Side-chain requirements for a minibinder against the thioesterase PaaI

A lone histidine, able both to stack against rings and to form hydrogen bonds, distinguishes the site considered here. It lies among hydrophobic, polar and charged side chains on the strands of acyl-coenzyme A thioesterase PaaI from Eubacteriales. The binder is a helical protein of 82 residues. All structures and binding effects described here are computed, not measured.

Target sequence: MEFEKLYELRKDPTEFAIQMGFRTVEIRKGYARGELEITEQHRNSLGTVHGGCIFAIADTNGATAAMTCGHYCTTVNGDIHFLRPARNTRKLIVEAREAKAGKTISVYDIEVSDDEGRLIAKGLFSYYTLEQMI

Starting binder sequence: GLSPEVEEAAKLLEGFAETFDEGDFSDYKNRTVARQSVSTFAGFAAILSPEEALDLLAELEKRVGGRARMRDVLEAKRRVLQ

Predicted starting complex, target first:
């Protein structure tokens, strides 16, 4: 089964993003998509989704896409730009697309959108490929 | 020899150079790798001593300076130190 172990990793209830409610929906070579149903615990005092929450799901989903190479990967850096506040948002959708992957370092384009298709955030995340295989 | 911090940084940044295709800045994907490489270098430069940051740049020039398009990336890193 293609990427079955990676789907299993993204169901681990001890993982930070999974405890937040992040669900992996689709994995393809160099691509991952996930979703987060928004609850009050994700919101800041202004009622928008917390920027740290958005960063966490972006990074987790980017790592999933990077690990389609067959190896565990770890974050080197990530930048994110919050382009629209997520007010009254019921769900966030996160997509990670391979920009370029080398043997050791890969770079992923990350987009976060709301349930109406509006772009909430965009970033670039870089991952280091570990020797450990999945 | 190089400090442990400079050696580790050089190894990581050499990984970016491996990912970066020579001679293809017209490619958006290649430009994203270059951007992330310079950003990572800037992060190290912010915490290294001035001497260590120069050592890191010199080491990167030694390791990857012969690659066709690495000149522009190395120049961008040099600008970070100014």
């Amino acid at each position: 089964m293609e990427f079955e172990k990676l789907y299993e990793l993204r169901k681990d209830p001890t993982e930070f993003a999974i405890q937040m409610g992040f669900r992996t929906v689709e994995i393809r070579k160099g691509y991952a998509r996930g979703e987060l149903e928004i609850t009050e615990q994700h919101r800041n005092s202004l009622g928008t989704v917390h920027g740290g929450c958005i960063f966490a799901i972006a990074d987790t989903n980017g790592a999933t896409a990077a690990m389609t190479c067959g190896h565990y990967c770890t974050t080197v850096n990530g930048d994110i730009h919050f382009l629209r506040p997520a007010r009254n948002t019921r769900k966030l959708i996160v997509e990670a697309r391979e920009a370029k992957a080398g043997k050791t370092i890969s770079v992923y384009d990350i987009e976060v959108s709301d349930d109406e298709g509006r772009l909430i955030a965009k970033g670039l995340f870089s991952y280091y490929t570990l020797e450990q295989m999945i | 020899g190089l400090s442990p911090e400079v050696e580790e940084a050089a190894k990581l940044l050499e990984g970016f150079a491996e990912t970066f295709d020579e001679g293809d800045f017209s490619d958006y994907k290649n430009r994203t790798v270059a951007r992330q490489s310079v950003s990572t270098f800037a992060g190290f430069a912010a915490i290294l001593s001035p001497e260590e940051a120069l050592d890191l740049l010199a080491e990167l020039e030694k390791r990857v300076g012969g690659r066709a398009r690495m000149r522009d990336v190395l120049e961008a890193k040099r600008r970070v130190l100014q």

The starting binder, which is the first working design, engages the target mainly through two helices. The first lays Leu12, Phe16 and Thr19 across the target's Val76, Ile105 and their neighbours. The second brings Arg35, Gln36 and Thr40 to the target's Asn77, Asp79 and Ser126. Every replacement is made in the binder, and each mutant is compared with the working design of the moment.

1. The first replacement is lysine 29 to glutamine, in the second helix, where the lysine rests against the target's Ala99 and Lys100. Set against the working design, this mutant is predicted to be a much stronger binder, and it is carried forward. Gln29 hydrogen-bonds to the target's Asp109 and touches Leu124. The binder's Phe25 settles against Ala99 and Lys100, although its Asp21 loses a salt bridge to that lysine. A neutral amide probably helps by pairing with the aspartate without placing a positive charge beside Lys100.

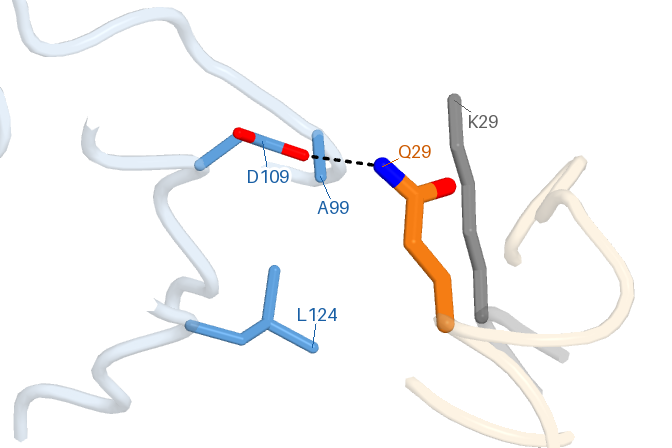
Lysine 29 to glutamine near the target's Ala99, Asp109 and Leu124, with the old binder laid onto the new pose, the old side chain gray, the new one orange and target residues blue. In every panel, a dashed line is a polar contact in that particular model; the text follows the consensus of the predictions, so the two can differ.

2. Phenylalanine 16 to threonine is combined with glutamate 22 to histidine, both in the first helix. Phe16 covers the target's Val76, Ile105 and Ser126, while Glu22 only grazes Lys100. If these replacements are made, binding is likely to be far poorer. No reliable complex emerges. Threonine may be too small to cover the hydrophobic patch, but the two effects cannot be separated.

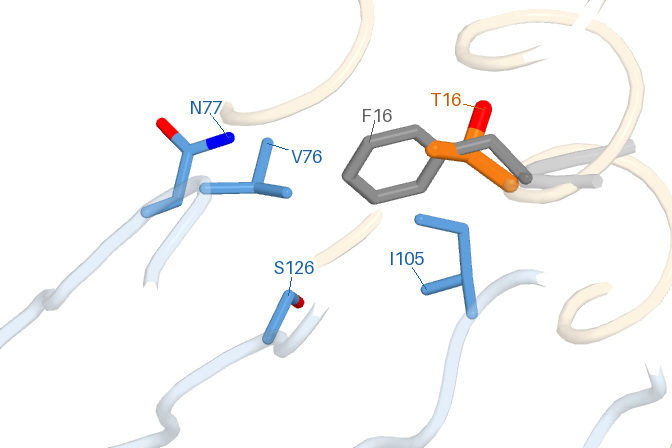
Phenylalanine 16 to threonine, with the target's Val76, Asn77, Ile105 and Ser126.

3. Phenylalanine 16 to valine accompanies glutamine 36 to arginine. The ring covers the patch just described, while Gln36 touches the target's Asn77 and hydrogen-bonds to Asp79, Ser126 and the backbone of Leu124. The computed verdict is much worse, and the binder's position is uncertain. An amide both donates and accepts hydrogen bonds, which the longer arginine, a donor only, may fail to reproduce. The missing ring could equally be responsible.

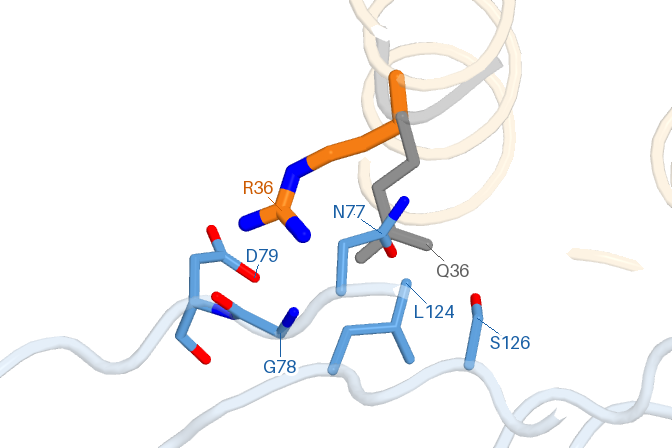
Glutamine 36 to arginine, with the target's Asn77, Asp79, Leu124 and Ser126.

4. Arginine 35 to tryptophan alters a second-helix residue that forms a salt bridge with the target's Asp79. Following this replacement, the binder is expected to hold the target far less tightly. The mutant finds no dependable placement, plausibly because a bulky, neutral ring is a poor substitute for a flexible cation beside a carboxylate.

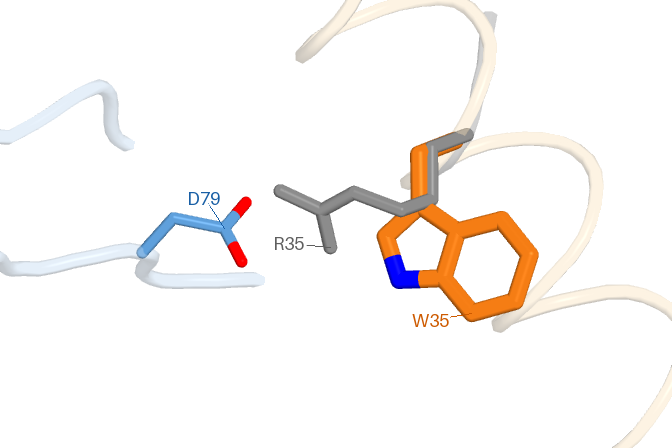
Arginine 35 to tryptophan, with the target's Asp79.

5. Phenylalanine 16 to leucine and arginine 35 to phenylalanine together alter the ring over the target's Val76, Ile105 and Ser126 and the partner of its Asp79. Against the working design, predicted binding is much weaker. Leu16 retains only Ile105, which the binder's Leu12 no longer reaches, and Phe35 merely brushes Asp79. Reduced coverage and the lost salt bridge may both contribute.

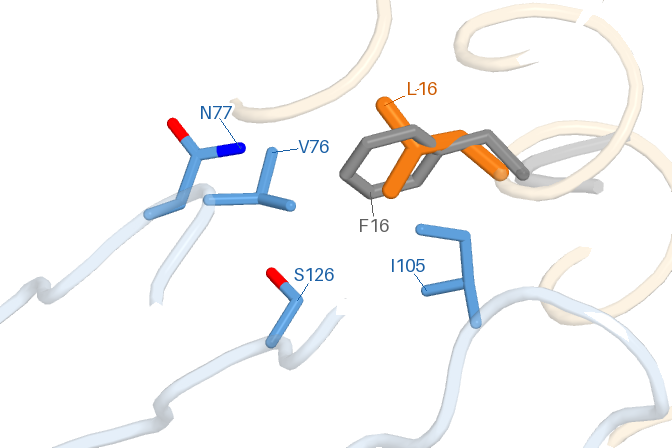
Phenylalanine 16 to leucine, with the target's Val76, Asn77, Ile105 and Ser126.

6. Glutamate 18 to tyrosine changes a first-helix residue in marginal contact with the target's Lys103. The mutant is modelled as a far weaker binder, with no trustworthy arrangement on the target. So slight a contact does not explain the result, though attraction between the acid and the lysine may matter.

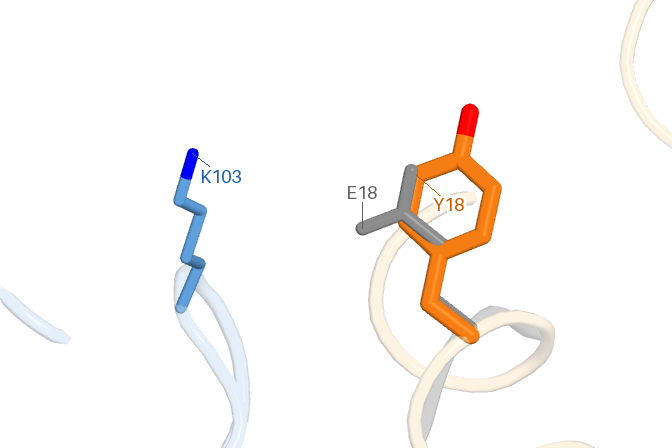
Glutamate 18 to tyrosine, with the target's Lys103.

7. Glycine 23 to asparagine, in the loop after the first helix, is paired with tyrosine 28 to asparagine, in the second. Gly23 skims the target's Lys100, and Tyr28 lightly meets His81, Lys122, Gly123 and Leu124. With both replacements, binding is likely to be much poorer. The complex is not confidently defined. The loop may need glycine's conformational freedom, or asparagine may be too short to span the surface beneath the ring.

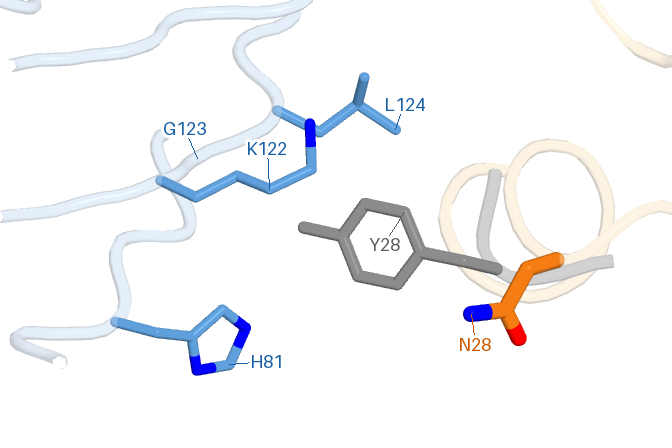
Tyrosine 28 to asparagine, laid onto the earlier design's pose, with the target's His81, Lys122, Gly123 and Leu124.

8. Phenylalanine 16 to isoleucine comes with glutamine 29 to valine. The ring lies over the target's Val76, Ile105 and Ser126, and the glutamine bonds to Asp109 beside Leu124. The prediction is far worse, and no convincing binding mode appears. Valine cannot hydrogen-bond through its side chain and isoleucine covers less surface than a ring, so either could account for the loss.

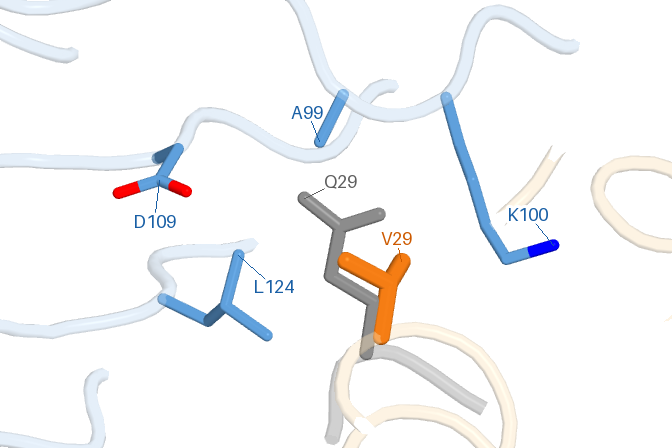
Glutamine 29 to valine, with the target's Ala99, Lys100, Asp109 and Leu124.

9. Glutamate 22 to tryptophan is made alone, at a position just within reach of the target's Lys100. After this replacement, the binder is expected to bind much less tightly. Its placement is unresolved, and the faint original contact offers little explanation. A negative charge near Lys100 may be useful even without a salt bridge.

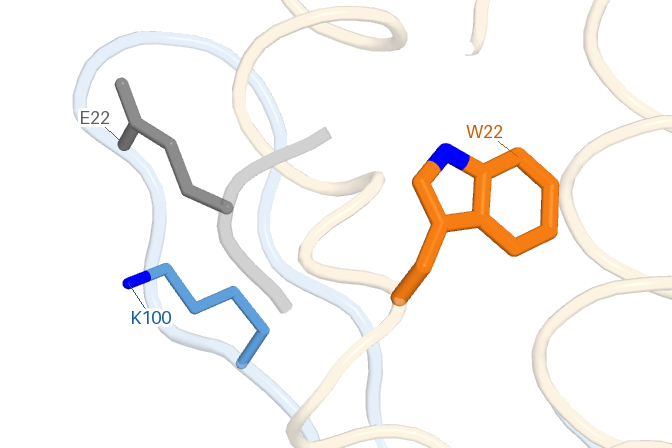
Glutamate 22 to tryptophan, laid onto the earlier design's pose, with the target's Lys100.

10. Asparagine 30 to tyrosine, in the second helix, is joined by lysine 77 to glutamine, in the fourth. Neither original residue makes steady contact with the target. Relative to the working design, computed binding is much stronger, and both replacements are kept. The new residues also stay clear of the target, and the binder's Leu12 loses touch with Ile105, so the contacts do not explain the gain. An effect on the binder's own fold is possible, but cannot be assigned to either replacement.

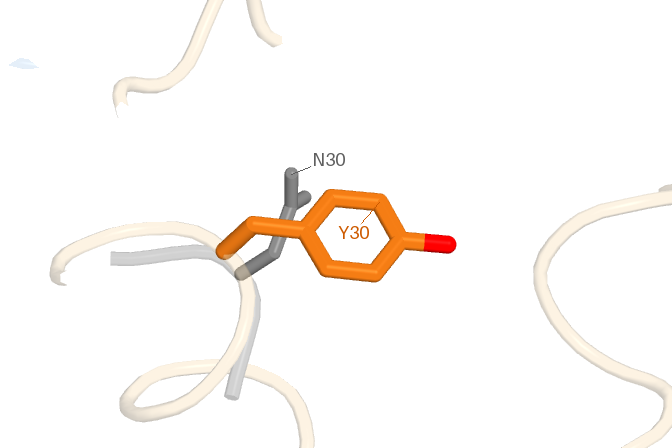
Asparagine 30 to tyrosine, with no target residue near enough to be drawn.

11. Valine 33 to threonine and serine 37 to isoleucine both fall in the second helix. Val33 leans on the target's Val107, whereas Ser37 has no lasting target contact. This mutant is predicted to be a stronger binder and becomes the working design. Thr33 only brushes Val107 and Leu124, and Ile37 has no steady partner on the target. Elsewhere in the binder, Tyr28 now lies against and hydrogen-bonds to the target's His81, and Leu12 regains Ile105, while Phe16 leaves Val76 and Gln29 leaves Leu124. The pair may act by subtly reseating the helices.

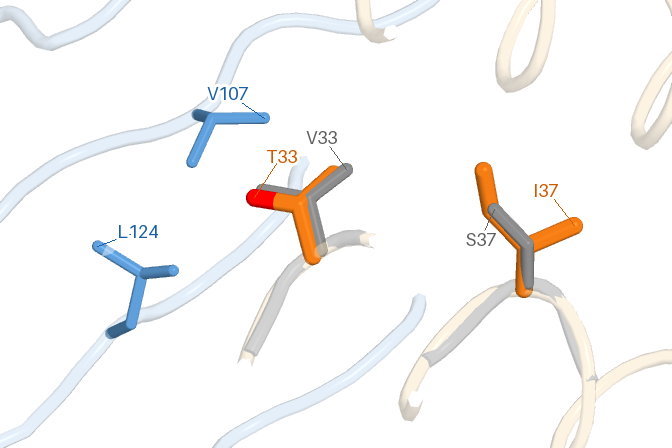
Valine 33 to threonine and serine 37 to isoleucine, with the target's Val107 and Leu124.

12. Phenylalanine 16 to valine is now made alone, where the ring rests on the target's Ile105 and Ser126. If this replacement is made, binding is likely to be far poorer. Val16 keeps only Ile105, the binder's Leu12 loses that same residue, and its Tyr28 parts from the target's His81. This isolates the importance of position 16 and suggests that a large side chain there helps seat both helices.

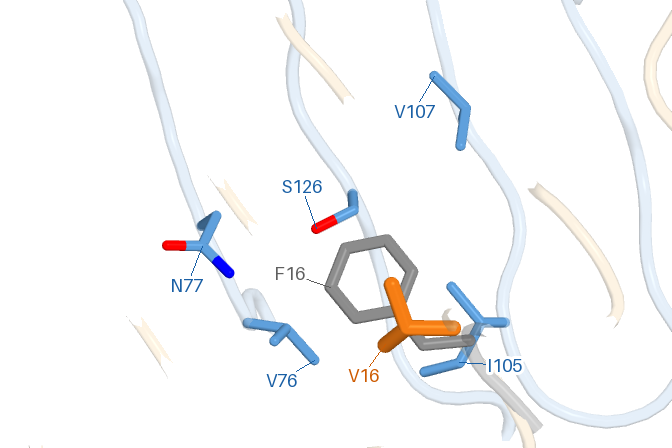
Phenylalanine 16 to valine, with the target's Val76, Asn77, Ile105, Val107 and Ser126.

13. Phenylalanine 16 to methionine is combined with threonine 19 to valine. Phe16 contacts the target's Ile105 and Ser126, while Thr19 touches Lys100 and Ile105 and hydrogen-bonds to the latter's backbone. The computed verdict is worse. Met16 reaches only Ile105. Val19 adds contact with Val107 but lacks the hydroxyl for the backbone bond, and the binder's Glu18 gains a bond to the backbone of Lys103. These additions apparently do not offset the loss of ring and hydroxyl.

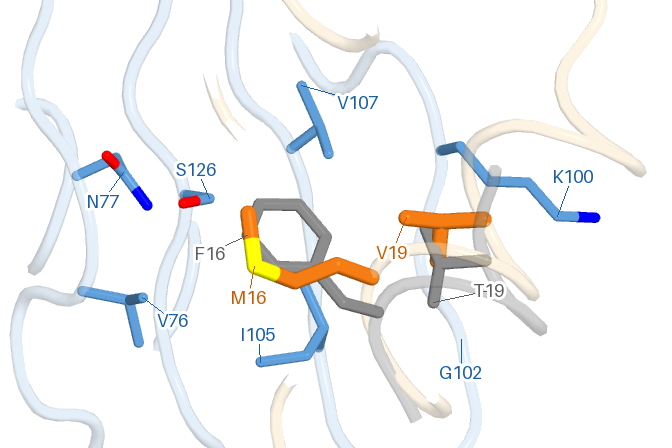
Threonine 19 to valine and phenylalanine 16 to methionine, with the target's Lys100, Ile105, Val107 and Ser126.

14. Threonine 19 to leucine changes only the residue that bonds to the target's Ile105 backbone beside Lys100. Following it, the binder is expected to bind much less tightly. Leu19 touches Lys100, Ala101 and Ile105 and makes a main-chain hydrogen bond with Lys100, but the bond to Ile105 disappears, as does that between the binder's Tyr28 and the target's His81. A small hydroxyl-bearing residue seems to suit this backbone better than added hydrophobic bulk.

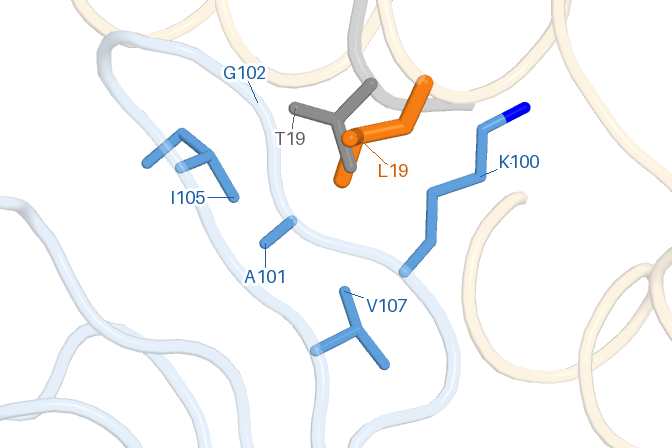
Threonine 19 to leucine, with the target's Lys100, Ala101, Gly102 and Ile105.

15. Phenylalanine 16 to tyrosine is paired with tyrosine 28 to phenylalanine. Phe16 lies on the target's Ile105 and Ser126, and Tyr28 spans His81, Lys122, Gly123 and Leu124 while hydrogen-bonding to the histidine. Predicted binding is about equivalent, and the working design is unchanged. Both rings keep their packing. Tyr16 adds hydrogen bonds to Asn77 and Ser126, while Phe28 gives up the bond to His81. The rings may matter more than their hydroxyls, or a gain may cancel a loss.

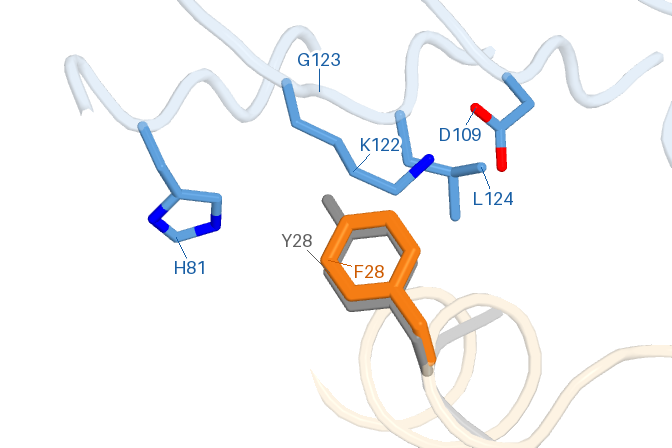
Tyrosine 28 to phenylalanine, with the target's His81, Asp109, Lys122, Gly123 and Leu124.

16. Glutamate 22 to isoleucine accompanies arginine 35 to phenylalanine. At this stage the original residues only graze the target's Lys100 and Asp79, respectively. The mutant is modelled as a much weaker binder. Ile22 rests against Lys100 and Phe35 stays at the margin of Asp79, while the binder's Tyr28 loses its bond to His81. Each replacement removes a charge opposite to that of its target neighbour, which may cost more than the new packing returns.

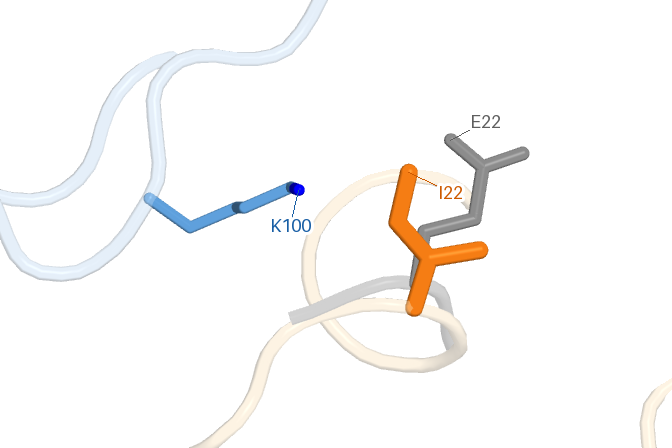
Glutamate 22 to isoleucine, with the target's Lys100.

17. Phenylalanine 25 to glutamine is made with tyrosine 28 to asparagine. Phe25, in the loop, lies against the target's Ala99 and Lys100, and Tyr28 covers His81 and Lys122 to Leu124. With these replacements, binding is likely to be far poorer. No credible complex is obtained. Amides probably cannot supply the broad surfaces of the rings, although the share of each is unknown.

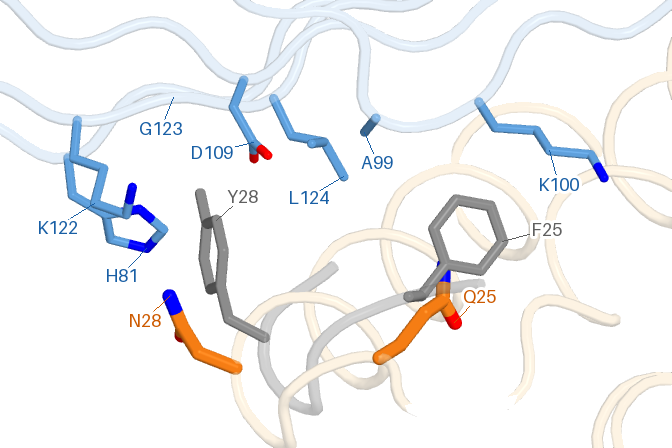
Tyrosine 28 to asparagine and phenylalanine 25 to glutamine, with the target's His81, Ala99, Lys100 and Leu124.

The best design overall is mutant 11, which has a confidently modelled interface and is predicted to bind far better than the starting binder. It carries lysine 29 to glutamine, asparagine 30 to tyrosine, valine 33 to threonine, serine 37 to isoleucine and lysine 77 to glutamine.

Final binder sequence: GLSPEVEEAAKLLEGFAETFDEGDFSDYQYRTTARQIVSTFAGFAAILSPEEALDLLAELEKRVGGRARMRDVLEAQRRVLQ

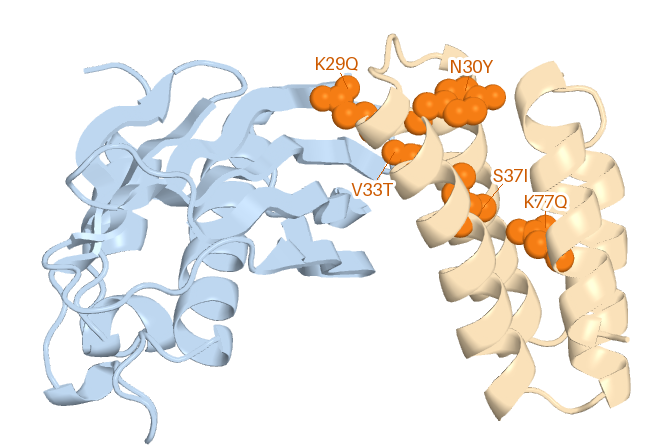
The whole final complex, with the target pale blue, the binder pale orange and side chains that differ from the start shown as orange spheres.

For this target, the predictions favor aromatic and hydrophobic cover interspersed with well-placed polar groups. Binder position 16 is best served by a ring over the target's Ile105 and Ser126, with Leu12 alongside on Val76, Ile105 and Tyr128. Rings also appear suitable at position 25, against the target's Ala99 and Lys100, and at position 28, across His81 and Lys122 to Leu124, although neither position is varied alone. Among polar residues, the predictions favor threonine at 19 for the target's Ile105 backbone and glutamine at 29 for Asp109. The final model also uses the binder's Thr32, Gln36 and Thr40 to engage the target's Asn77, Asp79, Leu124 and Ser126.

The predictions disfavor smaller or non-aromatic residues at binder position 16, aliphatic residues at 19 and a return to lysine at 29. They also argue against exchanging the binder's Glu18, Glu22 or Arg35 for bulky neutral side chains, however slight the contacts of these charged residues appear.